Nanobody mutations against a CENP-V/GFA domain-containing protein

The target was a CENP-V/GFA domain-containing protein from a Rhodospirillaceae bacterium.

Target sequence: MTDSRTGRCQCKAVDYEFTGLPRTVHACHCSECQKRSGSAFGLTMVVGKDSFVLNGKLTTYVRVSDSGQRVTAYFCPMCGSPIYGELERFPDIVAIRPGTLDDTSWFKPERHIWTSSAQNWFEFPEGCEGLPKGRW

Starting nanobody, numbered sequentially: EVQLQESGGGLVQAGGSLRLSCAASGSIYSHGSVGWYRQAPGKQREVVAVIYAPDYTLYVDSVKGRFTISRDNAKNTVYLQMNSLKPEDTAVYYCNVAVYYDPFDFEWGKGTLVTVSS

Co-folded model of the target and the binder:
Amino acid sequence: MTDSRTGRCQCKAVDYEFTGLPRTVHACHCSECQKRSGSAFGLTMVVGKDSFVLNGKLTTYVRVSDSGQRVTAYFCPMCGSPIYGELERFPDIVAIRPGTLDDTSWFKPERHIWTSSAQNWFEFPEGCEGLPKGRW
Amino acid sequence: EVQLQESGGGLVQAGGSLRLSCAASGSIYSHGSVGWYRQAPGKQREVVAVIYAPDYTLYVDSVKGRFTISRDNAKNTVYLQMNSLKPEDTAVYYCNVAVYYDPFDFEWGKGTLVTVSS
């Protein structure tokens, strides 16, 4: 029996599952992640692409990162929920927006990145590594 | 940037124990994730256990209570203690660490074979 985690967009037209465990969970405080999430930071859960299955129709937004790679965001066209992203340089992973998981009680971020752009009211948890900027 | 070498694999009878080690050539960053994965013949590589920084640990259900992942940052080494081994645990075991500067990039070891005979 493999562990399985399920998630869905707000309107439920899109759902997904992945098996196993995430490779990492991080909070990105860069301005793009703030805009994409509509929040103080974007929370990202990295899983292996082969472990991830999605049902439903998504639309996309493609941008070029500071390092020059294409980054594709996938979101529900009906309700706007951001679901996951893909990074051109790392084709074997997907970057899930874990607020869309059905059960959000079992994970927490281990790392905060782009902390130089963090909103000034935010207090970083003790013991979590913070990086002023990312390098991807 | 970090090179990983697994050791400790071998042939063991069902019910036995093995301890795998994964030595890193560079510093294992204590705030990044480290994990053990396995690949049985003809199967996809699957996660076994992960330590998320600073010390949050998760296991897949099939190994809970039998396997323990740990790390020793002073020795730059990650361990997997495997007890009560079953033939279904037969696989090549790989260690994996998150790259310090990039949360999407990971270093993989070369693997060590574990064979559990009935």
């Amino acid at each position: 029996m493999t562990d399985s985690r399920t998630g869905r967009c707000q309107c439920k037209a899109v759902d997904y599952e992945f098996t196993g465990l995430p490779r990492t969970v991080h909070a990105c405080h860069c301005s793009e992640c703030q805009k994409r999430s509509g929040s103080a930071f974007g929370l990202t859960m990295v899983v292996g692409k082969d472990s991830f299955v999605l049902n439903g129709k998504l639309t996309t937004y493609v941008r070029v990162s500071d390092s020059g790679q294409r980054v594709t965001a996938y979101f529900c066209p009906m309700c706007g929920s951001p679901i996951y992203g893909e990074l051109e340089r790392f084709p074997d992973i997907v970057a899930i927006r874990p607020g869309t998981l059905d059960d959000t009680s079992w994970f927490k971020p281990e790392r905060h990145i782009w902390t130089s752009s963090a909103q000034n009211w935010f207090e970083f948890p003790e013991g979590c590594e913070g990086l002023p900027k990312g390098r991807w | 940037e970090v090179q990983l070498q697994e050791s400790g694999g071998g042939l063991v009878q069902a019910g036995g124990s093995l301890r795998l080690s994964c030595a890193a050539s560079g510093s294992i960053y204590s705030h990044g994730s480290v994990g053990w994965y396995r690949q049985a013949p003809g199967k996809q590589r699957e996660v076994v256990a992960v330590i998320y920084a600073p010390d949050y640990t998760l296991y897949v259900d099939s190994v809970k209570g039998r396997f323990t992942i740990s790390r020793d940052n002073a020795k730059n080494t990650v361990y997997l203690q495997m007890n009560s081994l079953k033939p279904e645990d037969t696989a090549v075991y790989y260690c994996n660490v998150a790259v310090y500067y990039d949360p999407f990039d990971f270093e993989w070891g070369k693997g060590t074979l574990v064979t559990v005979s009935s």

All structures and binding effects were computed, and none was measured experimentally.

The first mutant, Y52→W/A53→G/Y56→F, had a strongly negative predicted effect. In CDR2, Y52 and Y56 had hydrogen-bonded to the target backbone at P22 and W106, respectively. Their replacements still lay against the target but lacked the tyrosine hydroxyl and those bonds. The backbone bond from binder position 53 to target E110 also disappeared, so no single loss could be blamed. The starting design remained the parent sequence.

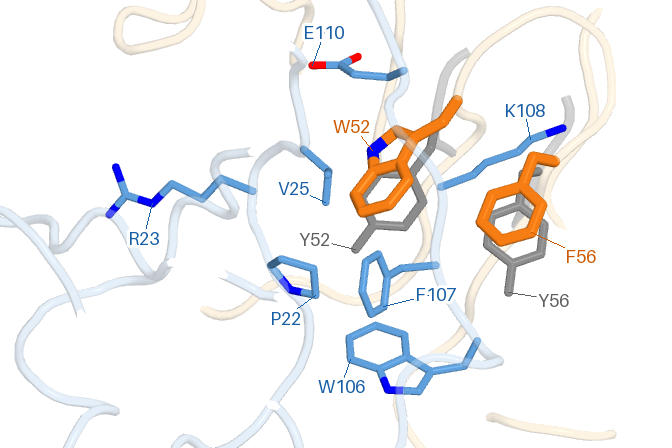
Y52→W and Y56→F, with old side chains in gray, new ones in orange, and target residues including P22, W106, K108 and E110 in blue. Dashes in these pictures mark polar contacts in a single prediction; the text goes by what most predictions agree on, which may be fewer bonds.

With A98→N/D102→N in CDR3, the modelled interface improved. A98 had only grazed target R111, whereas the N98 amide hydrogen-bonded to it. N102 kept the aspartate's contact with target F90 and added W136, perhaps because a neutral amide sits more easily beside aromatic rings. Binder Y101 lost its hold on target R135, but the pair was carried forward as the parent sequence.

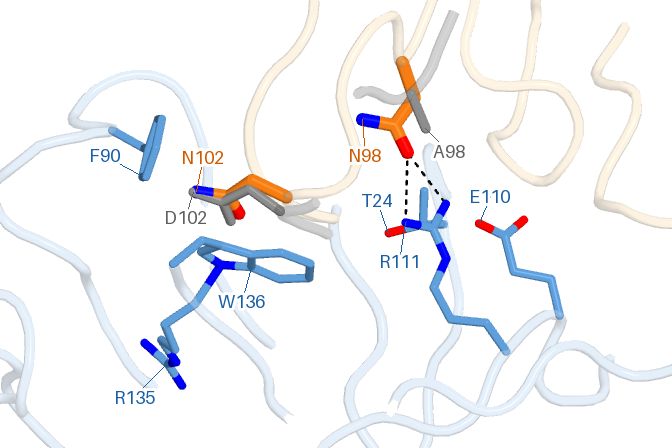
A98→N and D102→N with target F90, R111 and W136.

F104→H made the modelled interface deteriorate sharply. This CDR3 phenylalanine had rested among target H26, V46, L87 and F90. Histidine made no lasting contact, and the nanobody shifted, losing the bond from its N98 to target R111. A smaller, more polar ring was probably a poor match for this largely hydrophobic patch.

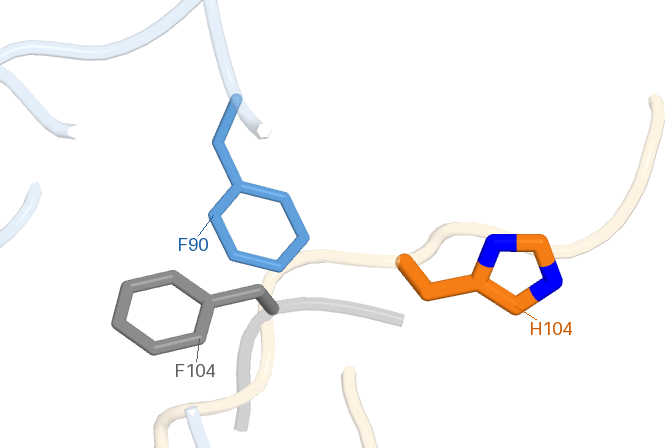
F104→H near target F90, with the old binder superimposed on the new pose.

For H31→R/S33→R/N102→F, the predicted effect was strongly negative. In the parent sequence, CDR1 residues H31 and S33 hydrogen-bonded to target E129 and the R23 backbone, while N102 touched target F90 and W136. The mutant could not be placed reliably, leaving it unclear which of the bulkier side chains mattered.

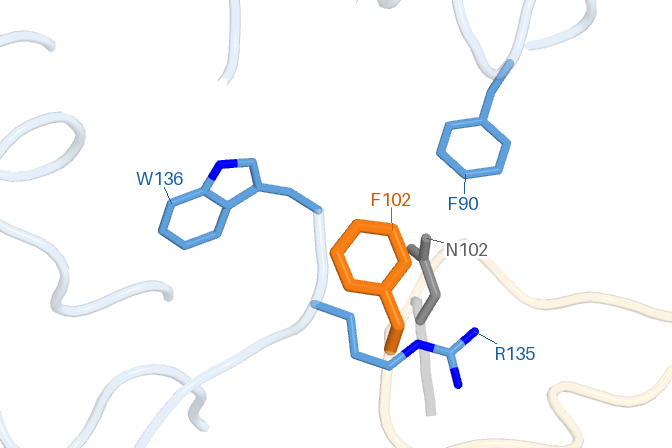
N102→F with target F90, R135 and W136.

The modelled interface deteriorated greatly with S33→H/Y56→L/Y101→L. The original binder residues had hydrogen-bonded to target R23, W106 and R111, respectively. Leucine offers neither a ring nor a hydroxyl, and histidine needs more room than serine, but without a dependable binding pose these remained only possible causes.

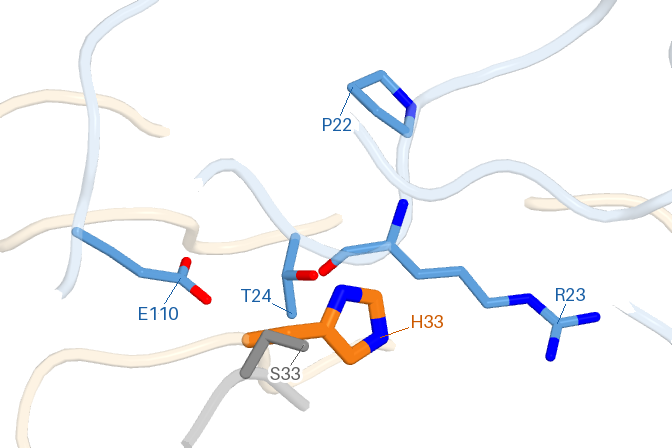
S33→H with target P22, R23, T24 and E110.

N102→V had a negative predicted effect. Asparagine had lain against target F90 and W136, while valine merely brushed F90. The nanobody moved, and its N98 and P103 lost their hydrogen bonds to target R111 and T24. Hydrophobicity alone was apparently insufficient here, and the branched valine may have altered the loop's shape.

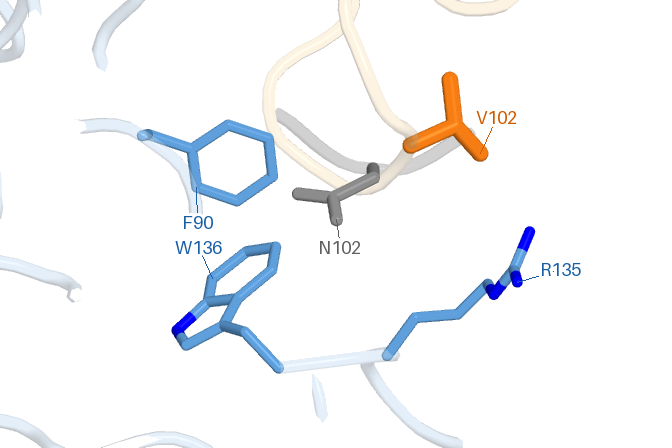
N102→V with target F90, R135 and W136.

With S33→Q, the modelled interface deteriorated. Glutamine lay along target R23 and T24 but did not reproduce serine's hydrogen bond to the R23 backbone. Binder H31 also lost its bond to target E129, and a new salt bridge from binder D55 to target K108 did not compensate. The short reach of serine seemed better suited to this spot.

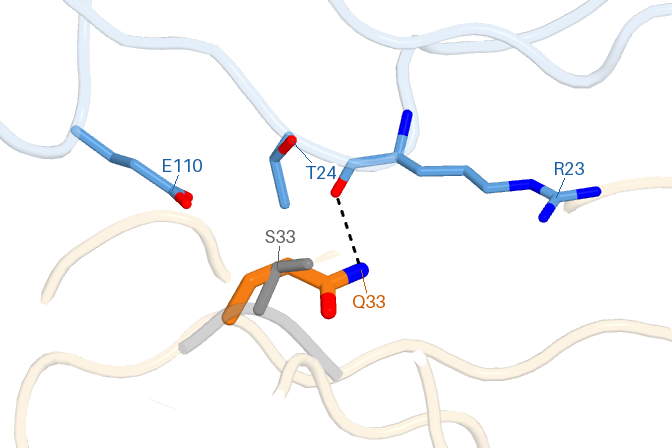
S33→Q with target R23, T24 and E110.

The predicted effect of A53→N/F106→E was strongly negative. A53 had made only slight contact with target E110, while F106 in CDR3 had covered target R23 and T24. No trustworthy pose emerged. Exchanging an aromatic ring for a charge was a plausible cause, though it could not be separated from the CDR2 mutation.

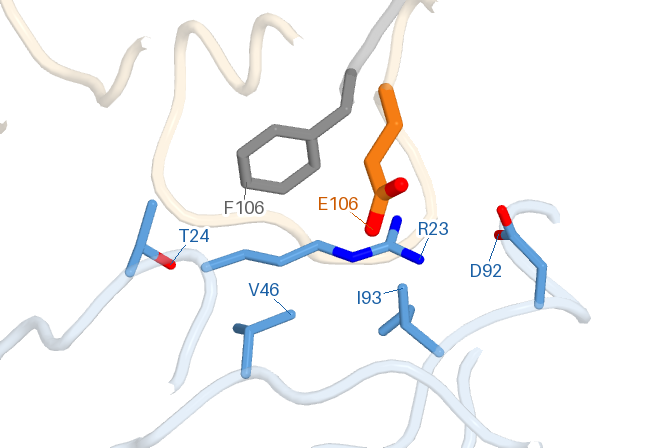
F106→E superimposed on the earlier pose, with target R23, T24, V46 and I93.

V99→S improved the modelled interface greatly. In the parent sequence, this CDR3 valine had no stable target contact. Serine hydrogen-bonded to target R111 through its backbone, and binder F104 gained contact with target I93. Because the bond did not use the new side chain, the benefit may have come from letting the loop settle differently. This mutant became the parent sequence.

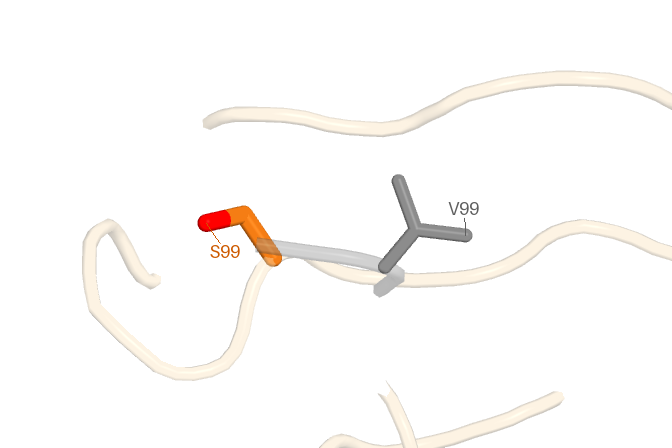
V99→S, with no target residue close enough to be drawn.

Y100→E/Y101→D had a negative predicted effect. Binder Y100 had hydrogen-bonded to target R111 and E129, and both CDR3 tyrosines had leaned on target L131. The acidic replacements made only glancing contacts. They probably covered the leucine less well, and may have been repelled by target E129 despite the arginines nearby.

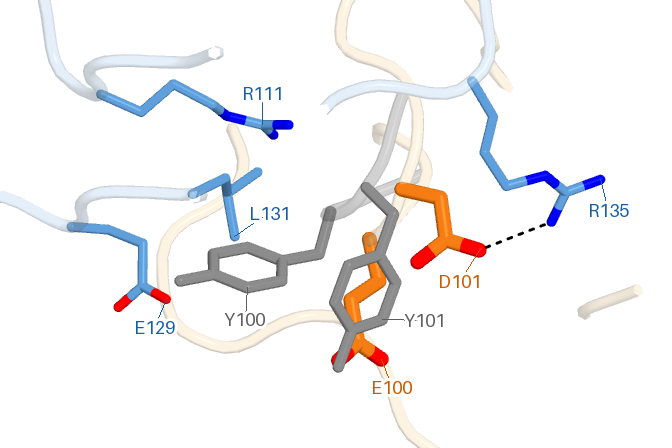
Y100→E and Y101→D with target R111, E129, L131 and R135.

The modelled interface deteriorated with Y56→P/Y100→M. Y56 had lain against target K108 and bonded to its backbone, whereas proline scarcely reached target W106. Methionine lost the hydrogen bonds of Y100 and only skimmed target R111 and L131. Binder Y29 picked up contacts with target R111 and E129, but apparently could not replace the two tyrosines.

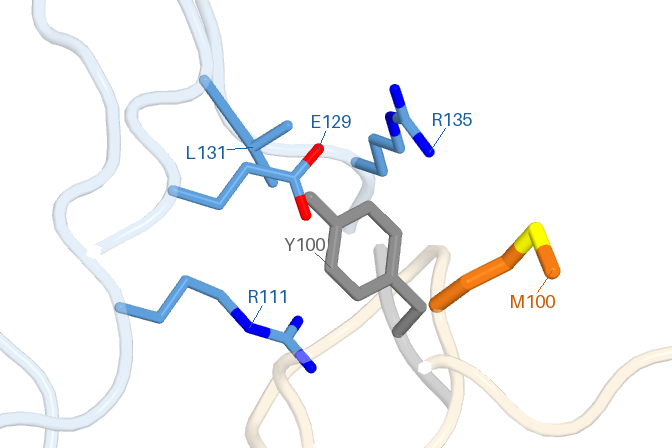
Y100→M with target R111, E129, L131 and R135.

For L58→W/Y101→I, the predicted effect was strongly negative. L58 in CDR2 had fitted against target L21 and W106, and Y101 against target L131. Tryptophan may have been too large for the leucine's place, but the mutant had no reliable pose in which to examine either mutation.

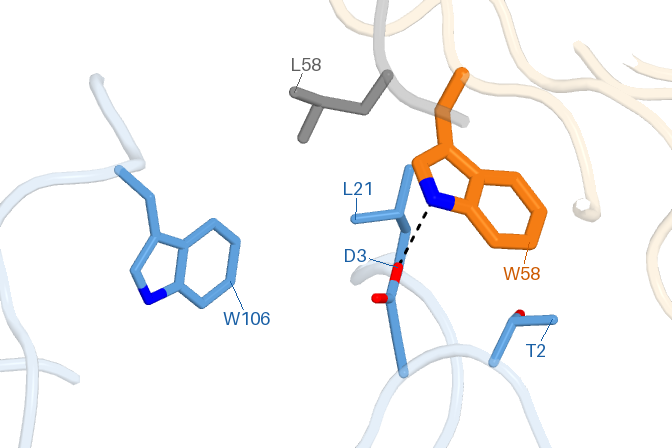
L58→W with target T2, D3, L21 and W106.

Y52→F/P103→I/F106→Y caused a large deterioration of the modelled interface. F52 stayed against the target but lacked the hydroxyl for bonding to the P22 backbone. I103 exchanged proline's backbone bond to target T24 and contact with W136 for contacts with R111 and I113. Y106 kept target R23 and T24 but lost the hydrophobic V46 and I93. Any of these changes could have contributed.

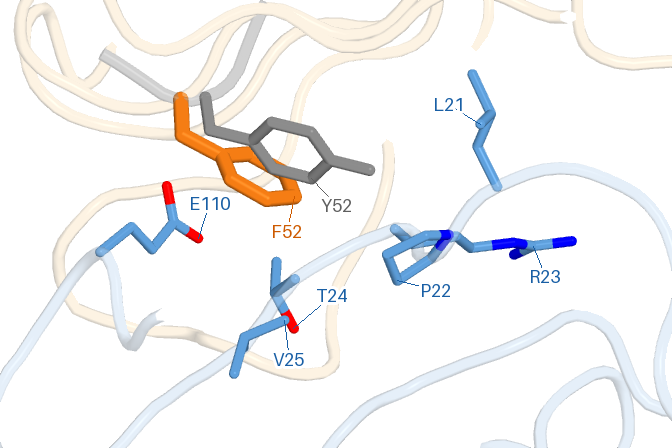
Y52→F with target P22, R23, T24, V25 and E110.

With S30→R/P54→G/S99→N, the predicted effect was positive. Position 30 in CDR1 made no lasting contact before or after, G54 in CDR2 only grazed target E129, and N99 lost the serine's backbone bond to target R111. These contacts did not explain the gain. Elsewhere, binder A53 and Y56 settled against target E110 and binder P103 against target T24, while binder H31 released target E129. The loops may have seated better overall, and all three mutations entered the parent sequence.

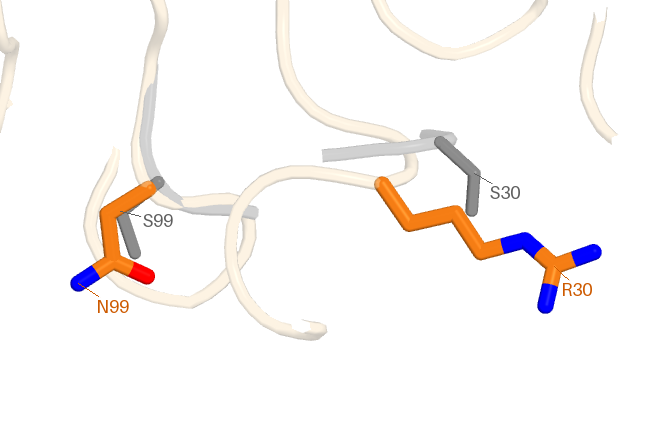
S99→N and S30→R, with no target residue close enough to be drawn.

The modelled interface deteriorated sharply with P103→N. Proline had touched target T24, H26 and W136 and bonded to T24 through its backbone, while asparagine retained only a faint contact with target F90. The proline ring probably provided both a nonpolar surface and a backbone restraint that positioned CDR3.

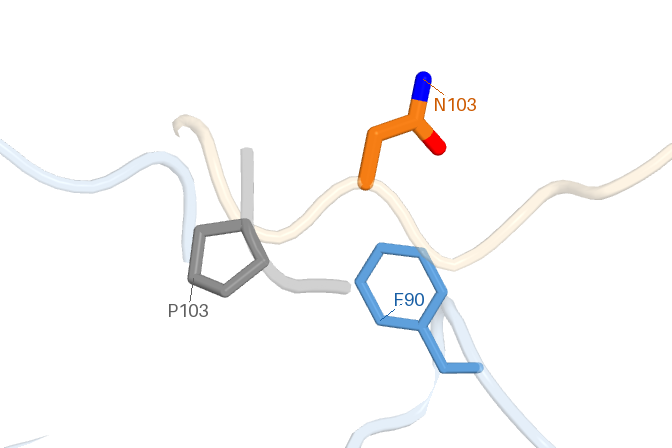
P103→N near target F90, with the old binder superimposed on the new pose.

N96→E/F106→E had a strongly negative predicted effect. Position 96, at the base of CDR3, stayed at the fringe of target R23. E106 formed a salt bridge with that arginine but gave up the phenylalanine's contacts with target T24, V46 and I93. The charge pair seemed a poor exchange for nonpolar packing, although E96 may also have contributed.

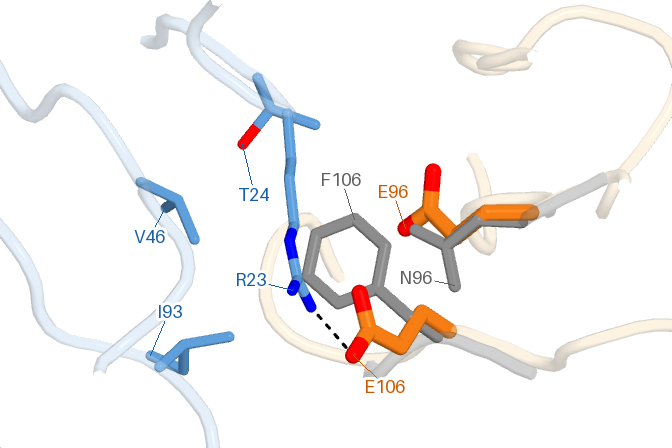
F106→E and N96→E with target R23, T24, V46 and I93.

For Y52→M/F104→V, the predicted effect was negative. Methionine preserved the tyrosine's packing on target P22, T24 and E110 but not its hydrogen bond. Valine still touched target L87, F90, I93 and W136 but fell short of H26, T44 and V46. Keeping part of the hydrophobic contact may explain why the setback was smaller than with F104→H.

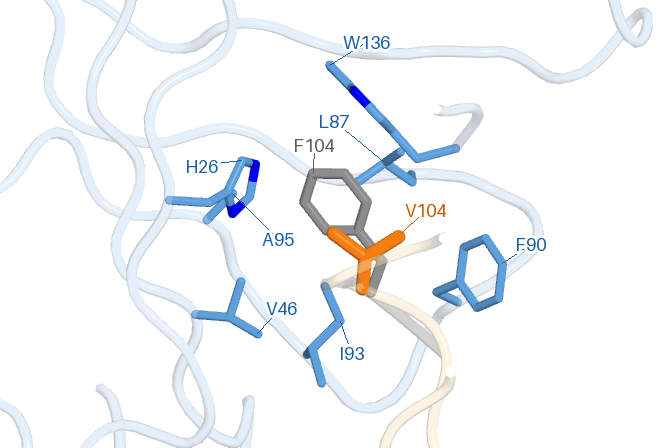
F104→V with target H26, V46, L87, F90, I93 and W136.

Y52→V led to a large deterioration of the modelled interface. Valine lost the bond to target P22 and the packing on P22 and T24, barely reaching E110. Binder Y56 also came away from target K108 and E110, and a new salt bridge from binder R30 to target E129 did not make up for it. Position 52 appeared to need length as well as a hydrogen-bonding tip.

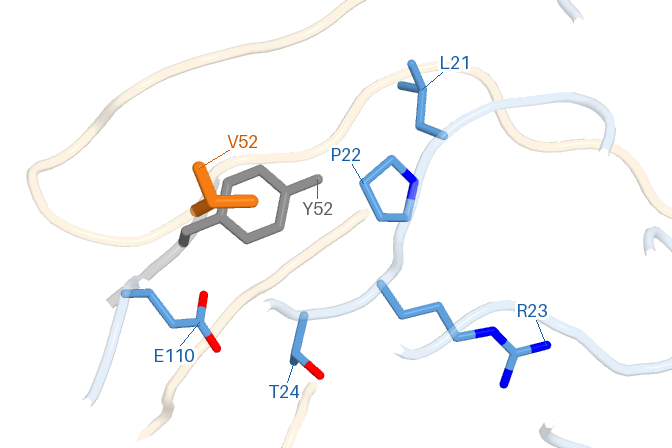
Y52→V with target L21, P22, R23, T24 and E110.

The best design carried S30→R/P54→G/A98→N/V99→N/D102→N. Its interface was confidently modelled and predicted to be much better than that of the starting nanobody.

Final sequence: EVQLQESGGGLVQAGGSLRLSCAASGSIYRHGSVGWYRQAPGKQREVVAVIYAGDYTLYVDSVKGRFTISRDNAKNTVYLQMNSLKPEDTAVYYCNVNNYYNPFDFEWGKGTLVTVSS

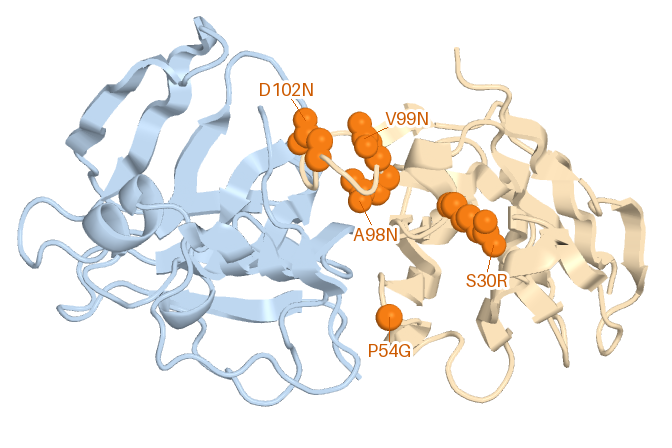
The final complex, with the target in pale blue, the binder in pale orange and side chains that differ from the start as orange spheres.

For this target, the predictions favored a large hydrophobic ring at binder position 104, filling the patch formed by target H26, T44, V46, L87, F90, I93 and W136, with proline before it at 103. In CDR2, they favored Y52, which spanned target P22, T24 and E110 and bonded to the backbone. A small serine suited binder position 33 beside target R23. Single mutations supported each of these choices.

Evidence from combined mutations was less direct, but favored keeping binder F106 against target V46 and I93, Y56 against K108, L58 against L21 and W106, and Y100 and Y101 against L131. The improved designs had neutral polar residues in CDR3: N98 bonding to target R111, serine or asparagine at 99, and N102 beside target W136. The predictions argued against shrinking the aromatic anchors or making them more polar, removing tyrosine hydroxyls, enlarging position 33, and trading nonpolar packing for a salt bridge.